# Residue replacements in a minibinder against 2-deoxyglucose-6-phosphate phosphatase

## The starting design and how it sits

The target is 2-deoxyglucose-6-phosphate phosphatase from *Brevibacterium*, an enzyme that removes phosphate from a sugar phosphate; the sequence shown may be one domain of it. The binder is a 90-residue minibinder. Both chains are numbered sequentially.

Target: MEFSGVLWDMDGTIVDTEPYWIEAEHRLTAEFGLPWSQEDGLKLVGNALTVSAQVFIDLGVPLEPLEIINRLTRDVIAQVQERVPFRPGVRELFAQLREAGIPSAMVTMSFRPLADAVVASLPEGTFDAVITGDEVQHGKPHPEPYEVGAKALGLRPQECIAIEDSLNGALSASSAGAHTLVVPCHVDIPEDPRWSIAQSLEGLSLAEFQRAAIARQSQ

Starting binder: MRKFTMELMKKFFKRFKKKYEKDGDDDKEDFYKKVRKEYKEFAKEEGLEELPDDFEFQFFLQFARFMYRRSRNGDFDDDDAFDDFFEYRR

The predicted pose of the binder on its target:
């Protein structure tokens, strides 16, 4: 294989939790007799939780911002613990990597208890390392998270494939020197020489995965 | 008993940062021991409920460490860092 490790973004890449956030938002607003549509929830995608909390307060939710954040986050974690919303092809690719003896690290800016819930749902040893935002001085799009992730595997970034769904993540991984494969989730990512784009991980063999992520076309 | 609010989180962090500004960055366990100790004192002074040992305390520990590491870096605006912490559903 032309790579020795895989660096995985979590949100939008391993899992898609946005439907769970929208469901949690609906339950919150329903508790207070307030309307909340799918379209309303989609407008919050990409917002800071503090910004989202203010939207609920403006709608009429009679709670402090932090209480809203805690309720939504607990709800999402409980949903993940009941059923992890894996993106297509992710579990199958993990199984192929494990069989080939290729280590994985998770590289996420996400909240640690949510990351832990995802890790706990996978076979022991799926990740040799889990890098969260509190373990770096600079978050994505800075290369540090992916540099730290590769180092935790005992590898250089150039020996790794990084899988991302976001522009900031793709910039982070490619700037670190990893072979970057973008699998968009909710937001289209522009084509760029710094990364490859695949529509899905579903049905990929390791050879197809390598071919998708490591462009041999040019330089 | 008061509920723990965003403003109290900011107040706690400012106090914690000032008290430990000369300390080196510790391993995660030593850092969390300091945060737990200081939070118990802070909670008594502010009339707060004691945080449970589950989700809320882990949330608080990660918040404190996230803010602490960014503040040591010379980065900046504490309000921007607070907003960054709450973006992880992104």
């Amino acid at each position: 294989m032309e790579f020795s490790g895989v660096l995985w973004d979590m949100d939008g890449t391993i899992v898609d939790t946005e439907p769970y956030w929208i469901e949690a938002e609906h339950r919150l607003t329903a508790e207070f007799g307030l309307p909340w549509s799918q379209e309303d929830g989609l407008k919050l995608v990409g917002n800071a939780l503090t910004v989202s909390a203010q939207v609920f307060i403006d709608l009429g939710v009679p709670l402090e911002p932090l209480e809203i954040i805690n309720r939504l986050t607990r709800d999402v974690i409980a949903q993940v613990q009941e059923r992890v919303p894996f993106r297509p092809g992710v579990r199958e690719l993990f199984a192929q990597l494990r069989e080939a003896g290729i280590p994985s690290a998770m590289v996420t800016m996400s909240f640690r208890p949510l990351a832990d819930a995802v890790v706990a749902s996978l076979p022991e040893g799926t990740f040799d390392a889990v890098i969260t935002g509190d373990e770096v001085q600079h978050g994505k799009p800075h290369p540090e998270p992916y540099e730290v992730g590769a180092k935790a595997l005992g590898l250089r970034p150039q020996e790794c494939i990084a899988i991302e769904d976001s522009l900031n993540g793709a910039l982070s991984a490619s700037s670190a020197g990893a072979h970057t494969l973008v699998v968009p989730c909710h937001v289209d990512i522009p084509e760029d020489p710094r990364w490859s784009i695949a529509q899905s991980l579903e049905g990929l063999s390791l050879a197809e995965f390598q071919r998708a992520a490591i462009a041999r076309q040019s330089q | 008993m008061r509920k723990f609010t965003m403003e109290l989180m900011k107040k706690f962090f400012k106090r914690f940062k000032k008290k430990y500004e000369k300390d080196g960055d510790d391993d995660k366990e030593d850092f969390y021991k300091k945060v737990r100790k200081e939070y118990k004192e802070f909670a008594k002074e502010e009339g707060l409920e004691e945080l449970p040992d589950d989700f809320e305390f882990q949330f608080f520990l990660q918040f404190a460490r996230f803010m602490y590491r960014r503040s040591r870096n010379g980065d900046f605006d504490d309000d921007d860092a607070f907003d960054d912490f709450f973006e992880y559903r992104r």

Every structure and every binding effect described here is a model's prediction, not a laboratory finding.

The binder's third helix supplies the middle of the modelled interface. Its F55 lies against target T73, R74, I77 and F111, E56 forms a salt bridge with target R74, and F59 rests on target L66 and F111. Further along, Q62 contacts target F111, R112 and D134 and hydrogen-bonds to the backbone of R112, while F66 meets D134. At one edge, binder F4, M6 and M9 all lean on target L66. At the other, F86 in the fourth helix covers target L49, T50, L66 and I69, and R89 in the tail pairs with target E25 and lies against W21 and L49.

Each step below replaces one or two binder residues in the template, meaning the best design so far.

## Step 1: R65→Y

R65→Y is predicted to be deleterious, so the starting design remains the template. R65, in the third helix, sits at the fringe of the interface, lightly touching target D134 and E135. The model finds no settled placement for Y65. A likely reason is charge: arginine is positive and suits two acidic neighbors, whereas tyrosine is neutral.

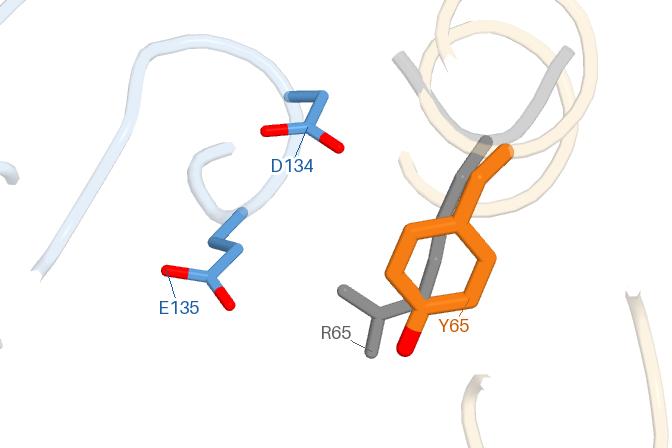
Close-up of R65→Y, with the old side chain in gray, the new one in orange and target residues D134 and E135 in blue. The close-ups each come from a single predicted structure, whose polar contacts are dashed; the text goes by what most predictions agree on, which may be fewer bonds.

## Step 2: F4→L/F86→V

This pair is predicted to be neutral, and the template stays as it is. L4, in the loop before the first helix, keeps the contact with target L66. V86 retains only L49 of the four target residues that F86 covers, and the backbone hydrogen bond to L49 is no longer seen. Valine is smaller than phenylalanine, which probably explains the narrower contact; the contacts don't show why predicted binding holds steady.

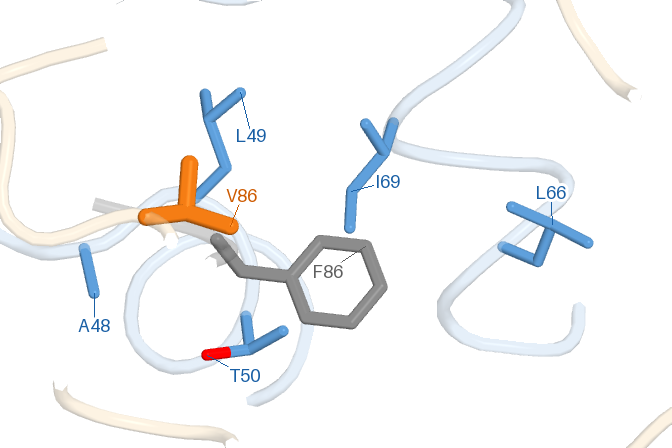
Close-up of F86→V, with target residues A48, L49, T50, L66 and I69.

## Step 3: F59→Y/R65→K

Predicted binding is reduced by this pair, and the template is kept. F59 rests on target L66 and F111, a nonpolar site, and R65 is near D134 and E135. Neither new side chain is placed reliably. K65 keeps the positive charge, so lost charge cannot be the explanation here. The hydroxyl that Y59 brings to a greasy site is a possible cause, but the two replacements are not separated.

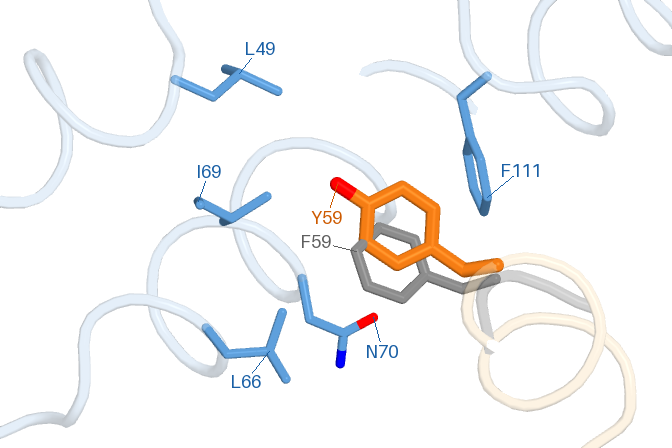
Close-up of F59→Y, with target residues L49, L66, I69, N70 and F111.

## Step 4: M6→L

M6→L is favored by the calculation and becomes the new template. M6, on the first helix, touches target L66; L6 touches both P65 and L66. Leucine remains fully nonpolar, which suits this patch, and the added contact with P65 plausibly helps. Elsewhere, binder R70 gains a hydrogen bond to the backbone of target G133, N73 reaches H138, and Y88 meets W21.

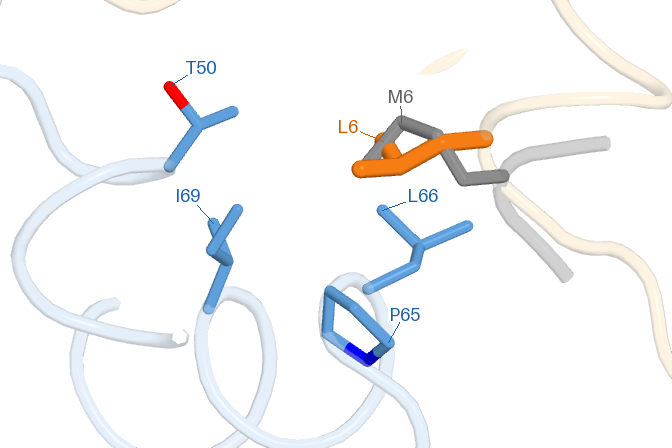
Close-up of M6→L, with target residues T50, P65, L66 and I69.

## Step 5: F59→M/R70→L

This pair is computed to be strongly unfavorable, and the M6→L design remains the template. In it, R70 hydrogen-bonds to the backbone of target G133 and V136 and lies against V136 and Q137. Neither M59 nor L70 has a dependable modelled position. Leucine's side chain cannot form hydrogen bonds, a probable cost at position 70, though this step alone cannot divide the loss between the two replacements.

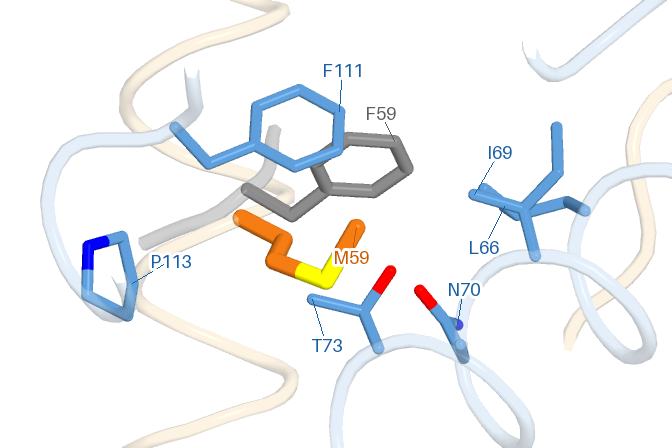
Close-up of F59→M, with target residues L66, I69, N70, T73, F111 and P113.

## Step 6: F59→M

On its own, F59→M is disfavored by the calculation, and the template does not change. M59 still touches target F111 but no longer L66. Polar contacts nearby also disappear: Q62 and R65 lose their links to target D134, and R69 loses its hydrogen bond to the backbone of E135. The lost nonpolar contact with L66 is a reasonable partial explanation.

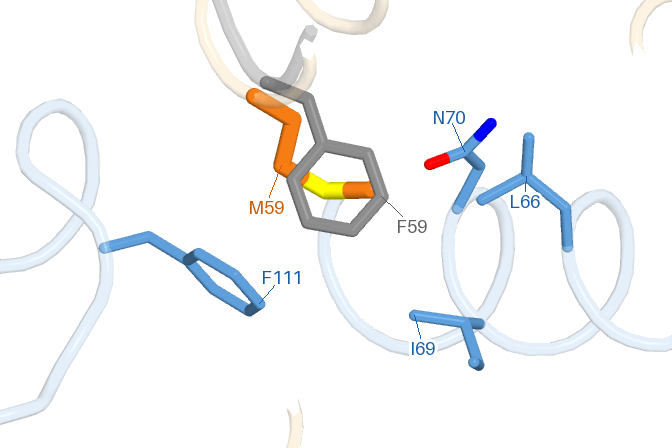
Close-up of F59→M, with target residues L66, I69, N70 and F111.

## Step 7: Q62→E

Q62→E is predicted to be highly deleterious, leaving the template in place. Q62 sits centrally on the third helix, against target F111, R112 and D134, with hydrogen bonds to the backbone of R112 and to D134. The model gives E62 no clear position. Glutamate is almost the same size as glutamine but carries a negative charge, and the likely problem is repulsion from acidic D134.

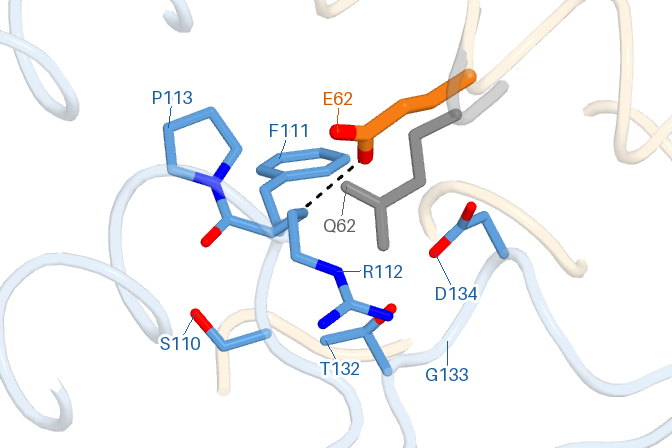
Close-up of Q62→E, with target residues S110, F111, R112, P113, T132, G133 and D134.

## Step 8: F59→M/R69→L

Predicted binding is improved by this pair, which becomes the template. M59 now meets target F111 and P113. R69 gives up a hydrogen bond to the backbone of E135, and L69 instead lies against E135, V136 and Q137. F59→M alone is unfavorable on the same template, so R69→L accounts for the turnaround, at least with M59 present. Its nonpolar contact with V136 is a plausible reason.

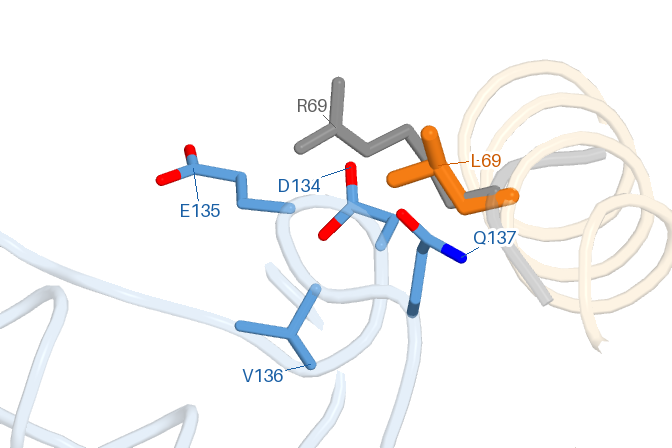
Close-up of R69→L, with target residues D134, E135, V136 and Q137.

## Step 9: M9→F/E87→L

The calculation strongly disfavors this pair, so the step 8 design stays the template. F9 loses M9's hold on target L66, and L87 makes only slight contact with G46, N47, A48 and L49. Binder E56 also loses its salt bridge with target R74 and ends up near E67, where two negative charges probably repel. Which replacement sets this off is unclear.

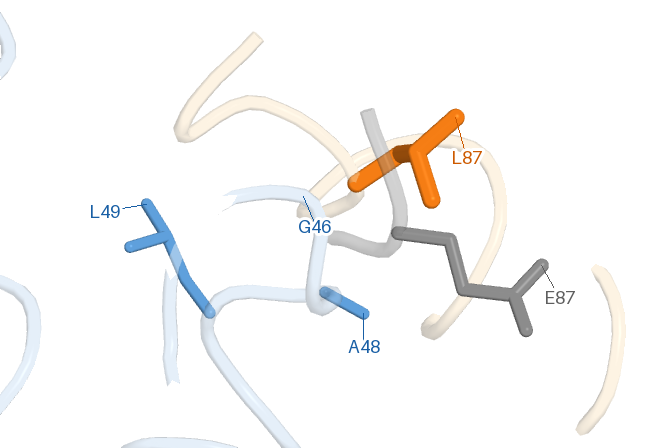
Close-up of E87→L, with target residues G46, A48 and L49.

## Step 10: T5→H/E56→R

This pair is computed to be highly unfavorable, and the template is retained. T5 rests on target E64, while H5 only grazes L66. E56 pairs with target R74; R56 pairs with E67 instead and touches N70, but it now lies close to R74. Repulsion between the two arginines is a likely cost, although T5→H may contribute.

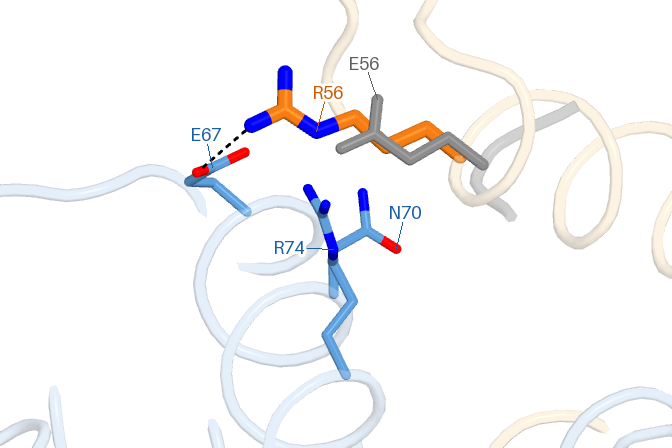
Close-up of E56→R, with target residues E67, N70 and R74.

## Step 11: F4→R/R65→L

Predicted binding is greatly reduced, and the template is unchanged. F4 has slight contact with target L66 in this template, and R65 lies against D134. Neither R4 nor L65 has a trustworthy modelled placement. Both replacements look poorly matched by charge, since R4 brings one to a nonpolar neighbor and L65 removes one that suits D134. Their shares cannot be told apart.

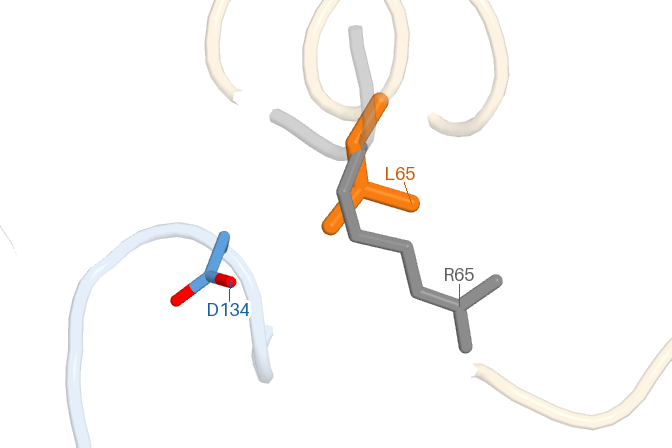
Close-up of R65→L, with target residue D134.

## Step 12: Q62→E/E87→A

This pair is predicted to be strongly deleterious, and the template carries on. E62 is now clearly placed: it keeps its contacts with target F111, R112 and D134 and the hydrogen bond to the backbone of R112. What changes is a negative charge beside D134, so repulsion is again the likely reason. A87 only brushes A48. The loss seen with Q62→E alone in step 7 points to position 62, but does not prove it here.

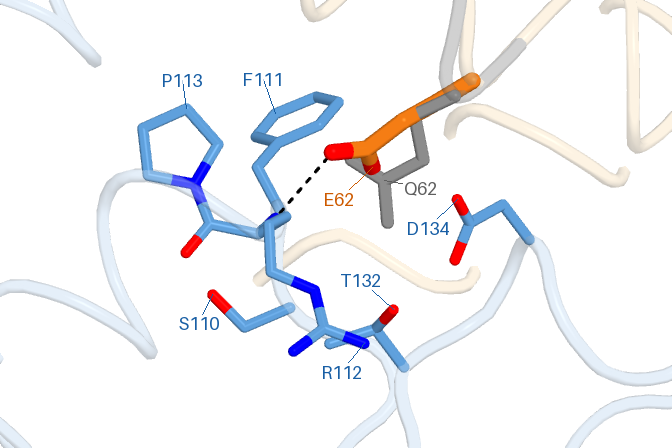
Close-up of Q62→E, with target residues S110, F111, R112, P113, T132 and D134.

## Step 13: L6→N/R90→Q

The calculation strongly disfavors this pair, and the template holds. L6 covers target P65 and L66, while R90, at the end of the chain, just reaches E18. Neither replacement is positioned reliably by the model. Asparagine's polar side chain is a poor match for the nonpolar patch at P65 and L66, a probable cause; the contribution of R90→Q remains unknown.

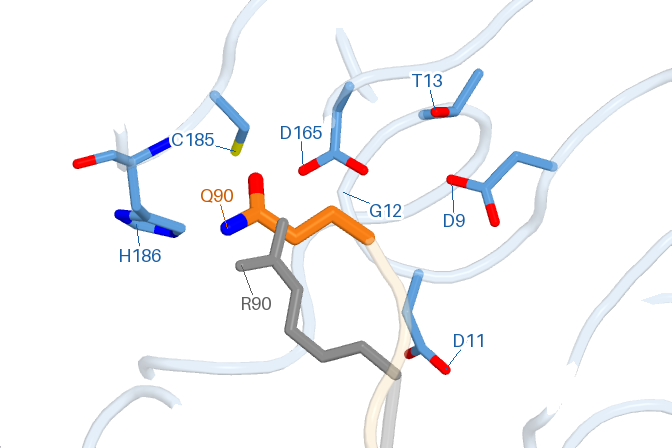
Close-up of R90→Q, with the variant laid onto the earlier design's pose and target residues D9, D11, G12, T13, D165, C185 and H186.

## Step 14: R65→Y/R89→L

This pair is computed to be very unfavorable, and the template does not move. R65 lies against target D134. R89 forms a salt bridge with E18 and also covers W21 and L49. Both new side chains lack a settled position. Each replacement removes a positive charge that faces an acidic target residue, which probably hurts, but the pair does not show which loss matters more.

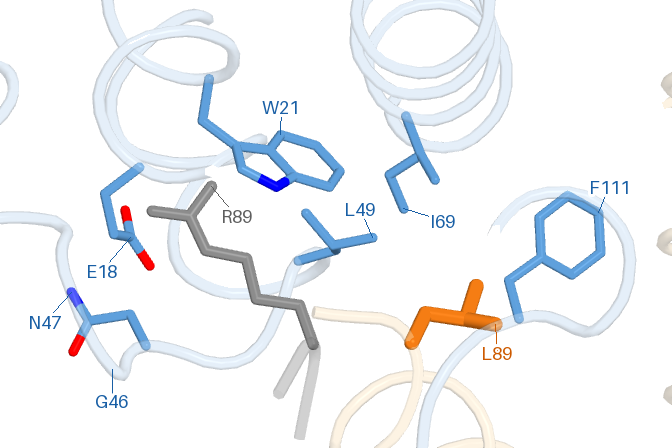
Close-up of R89→L, with target residues E18, W21, G46, N47, L49, I69 and F111.

## Step 15: F86→Y/E87→A

This pair is predicted to be beneficial and becomes the template. Y86 reproduces the contacts of F86, with a backbone hydrogen bond to target L49 and packing against T50, I69 and F111. A87 lightly touches N47, A48 and L49. Nearby, binder Y88 gains W21 while R89 loses W21 and L49. These contacts do not explain the gain, and the pair leaves the credit undivided.

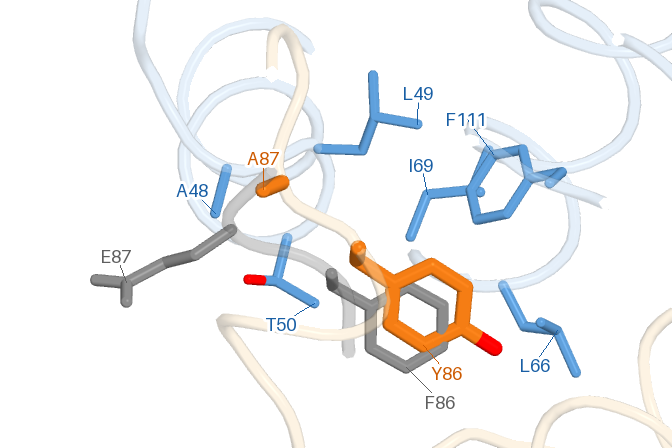
Close-up of F86→Y and E87→A, with target residues A48, L49, T50, L66, I69 and F111.

## Step 16: R70→I/Y88→K

Predicted binding is sharply reduced, so the step 15 design remains the template. I70 keeps contact with target Q137 but loses the hydrogen bonds to the backbone of G133 and V136. Y88 covers W21, V45, N47 and L49 and hydrogen-bonds to E25; K88 holds none of this steadily. Losing the aromatic ring at position 88 and the polar group at position 70 are both plausible causes.

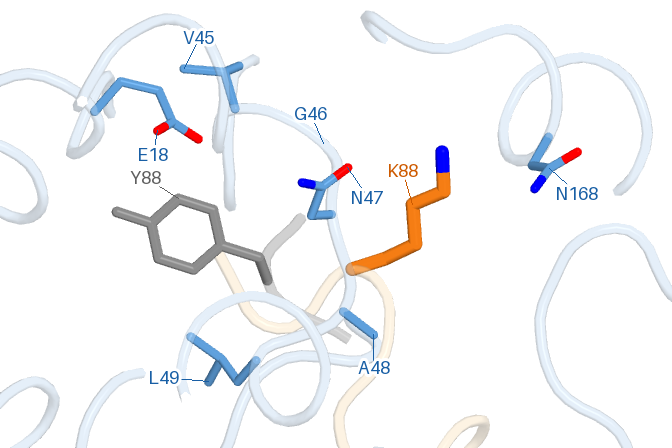
Close-up of Y88→K, with target residues E18, V45, G46, N47, A48, L49 and N168.

## Step 17: F4→L

F4→L is computed to be favorable and enters the template. F4 only skims target L66 here, whereas L4 rests firmly against it. A better nonpolar fit is the likely reason. Binder E56 also comes close to target E67, an unhelpful pairing of like charges that evidently does not cancel the predicted gain.

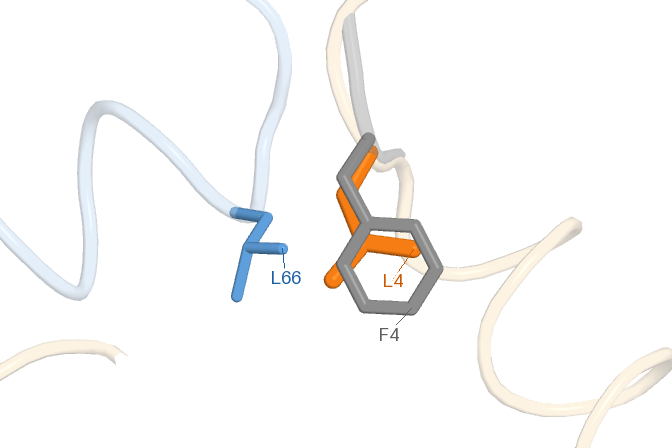
Close-up of F4→L, with target residue L66.

## Step 18: F55→Y/R70→I

The pair is predicted to be severely deleterious, and the template stands. Y55 keeps T73, R74, I77 and P113 of the target and adds hydrogen bonds to the backbone of N70 and R74. I70 again touches Q137 but loses the hydrogen bonds to the backbone of G133 and V136. That loss of polar contact is the clearer candidate, though F55→Y is not cleared.

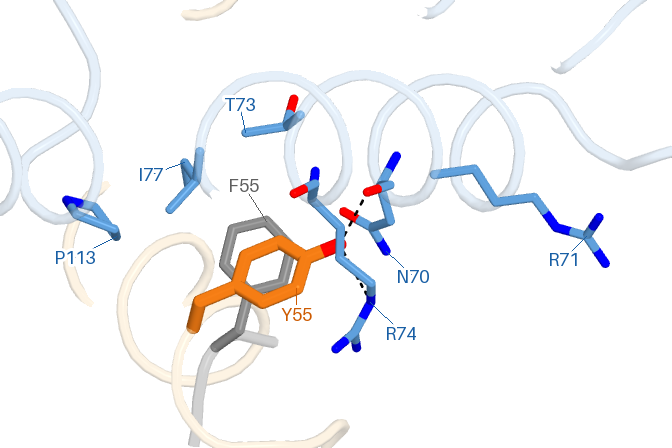
Close-up of F55→Y, with target residues N70, R71, T73, R74, I77 and P113.

## The best design

The step 17 design is the overall best, and its predicted binding is far better than that of the starting design. It carries F4→L, M6→L, F59→M, R69→L, F86→Y and E87→A.

Final binder: MRKLTLELMKKFFKRFKKKYEKDGDDDKEDFYKKVRKEYKEFAKEEGLEELPDDFEFQMFLQFARFMYLRSRNGDFDDDDAFDDFYAYRR

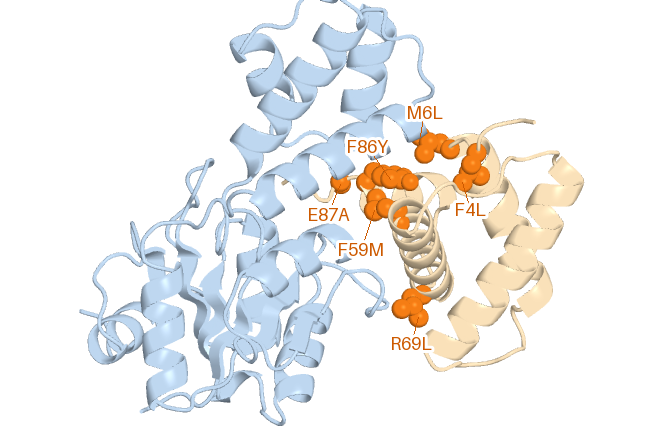
The whole final complex, with the target in pale blue, the binder in pale orange and the side chains that differ from the start as orange spheres.

## What this target wants from a binder

The predictions favor a nonpolar edge against target P65 and L66. Leucine is favored at binder positions 4 and 6, and the pairs that place arginine at 4 or asparagine at 6 both lose. Methionine at 9 also serves this patch; phenylalanine there fares badly, but only alongside E87→L.

In the center, position 62 calls for a neutral, hydrogen-bonding glutamine. Glutamate loses both times, so an added negative charge near target D134 is best avoided. Position 59 depends on its surroundings: methionine loses alone but works with leucine at 69, which lies along target E135 and V136.

Arginine is the safest choice at 65, near D134: tyrosine alone loses, and lysine and leucine lose in pairs. Arginine at 70 reaches the backbone of G133 and V136, and every pair that replaces it with leucine or isoleucine loses heavily. Glutamate at 56 pairs with target R74, and arginine there is a doubtful choice, tested only with T5→H.

At the far edge, the predictions favor an aromatic residue at 88 against W21 and L49, and arginine at 89 facing E18 and E25, though both positions are tested only in pairs. Tyrosine at 86 with alanine at 87 is favored as a combination, with the credit still shared.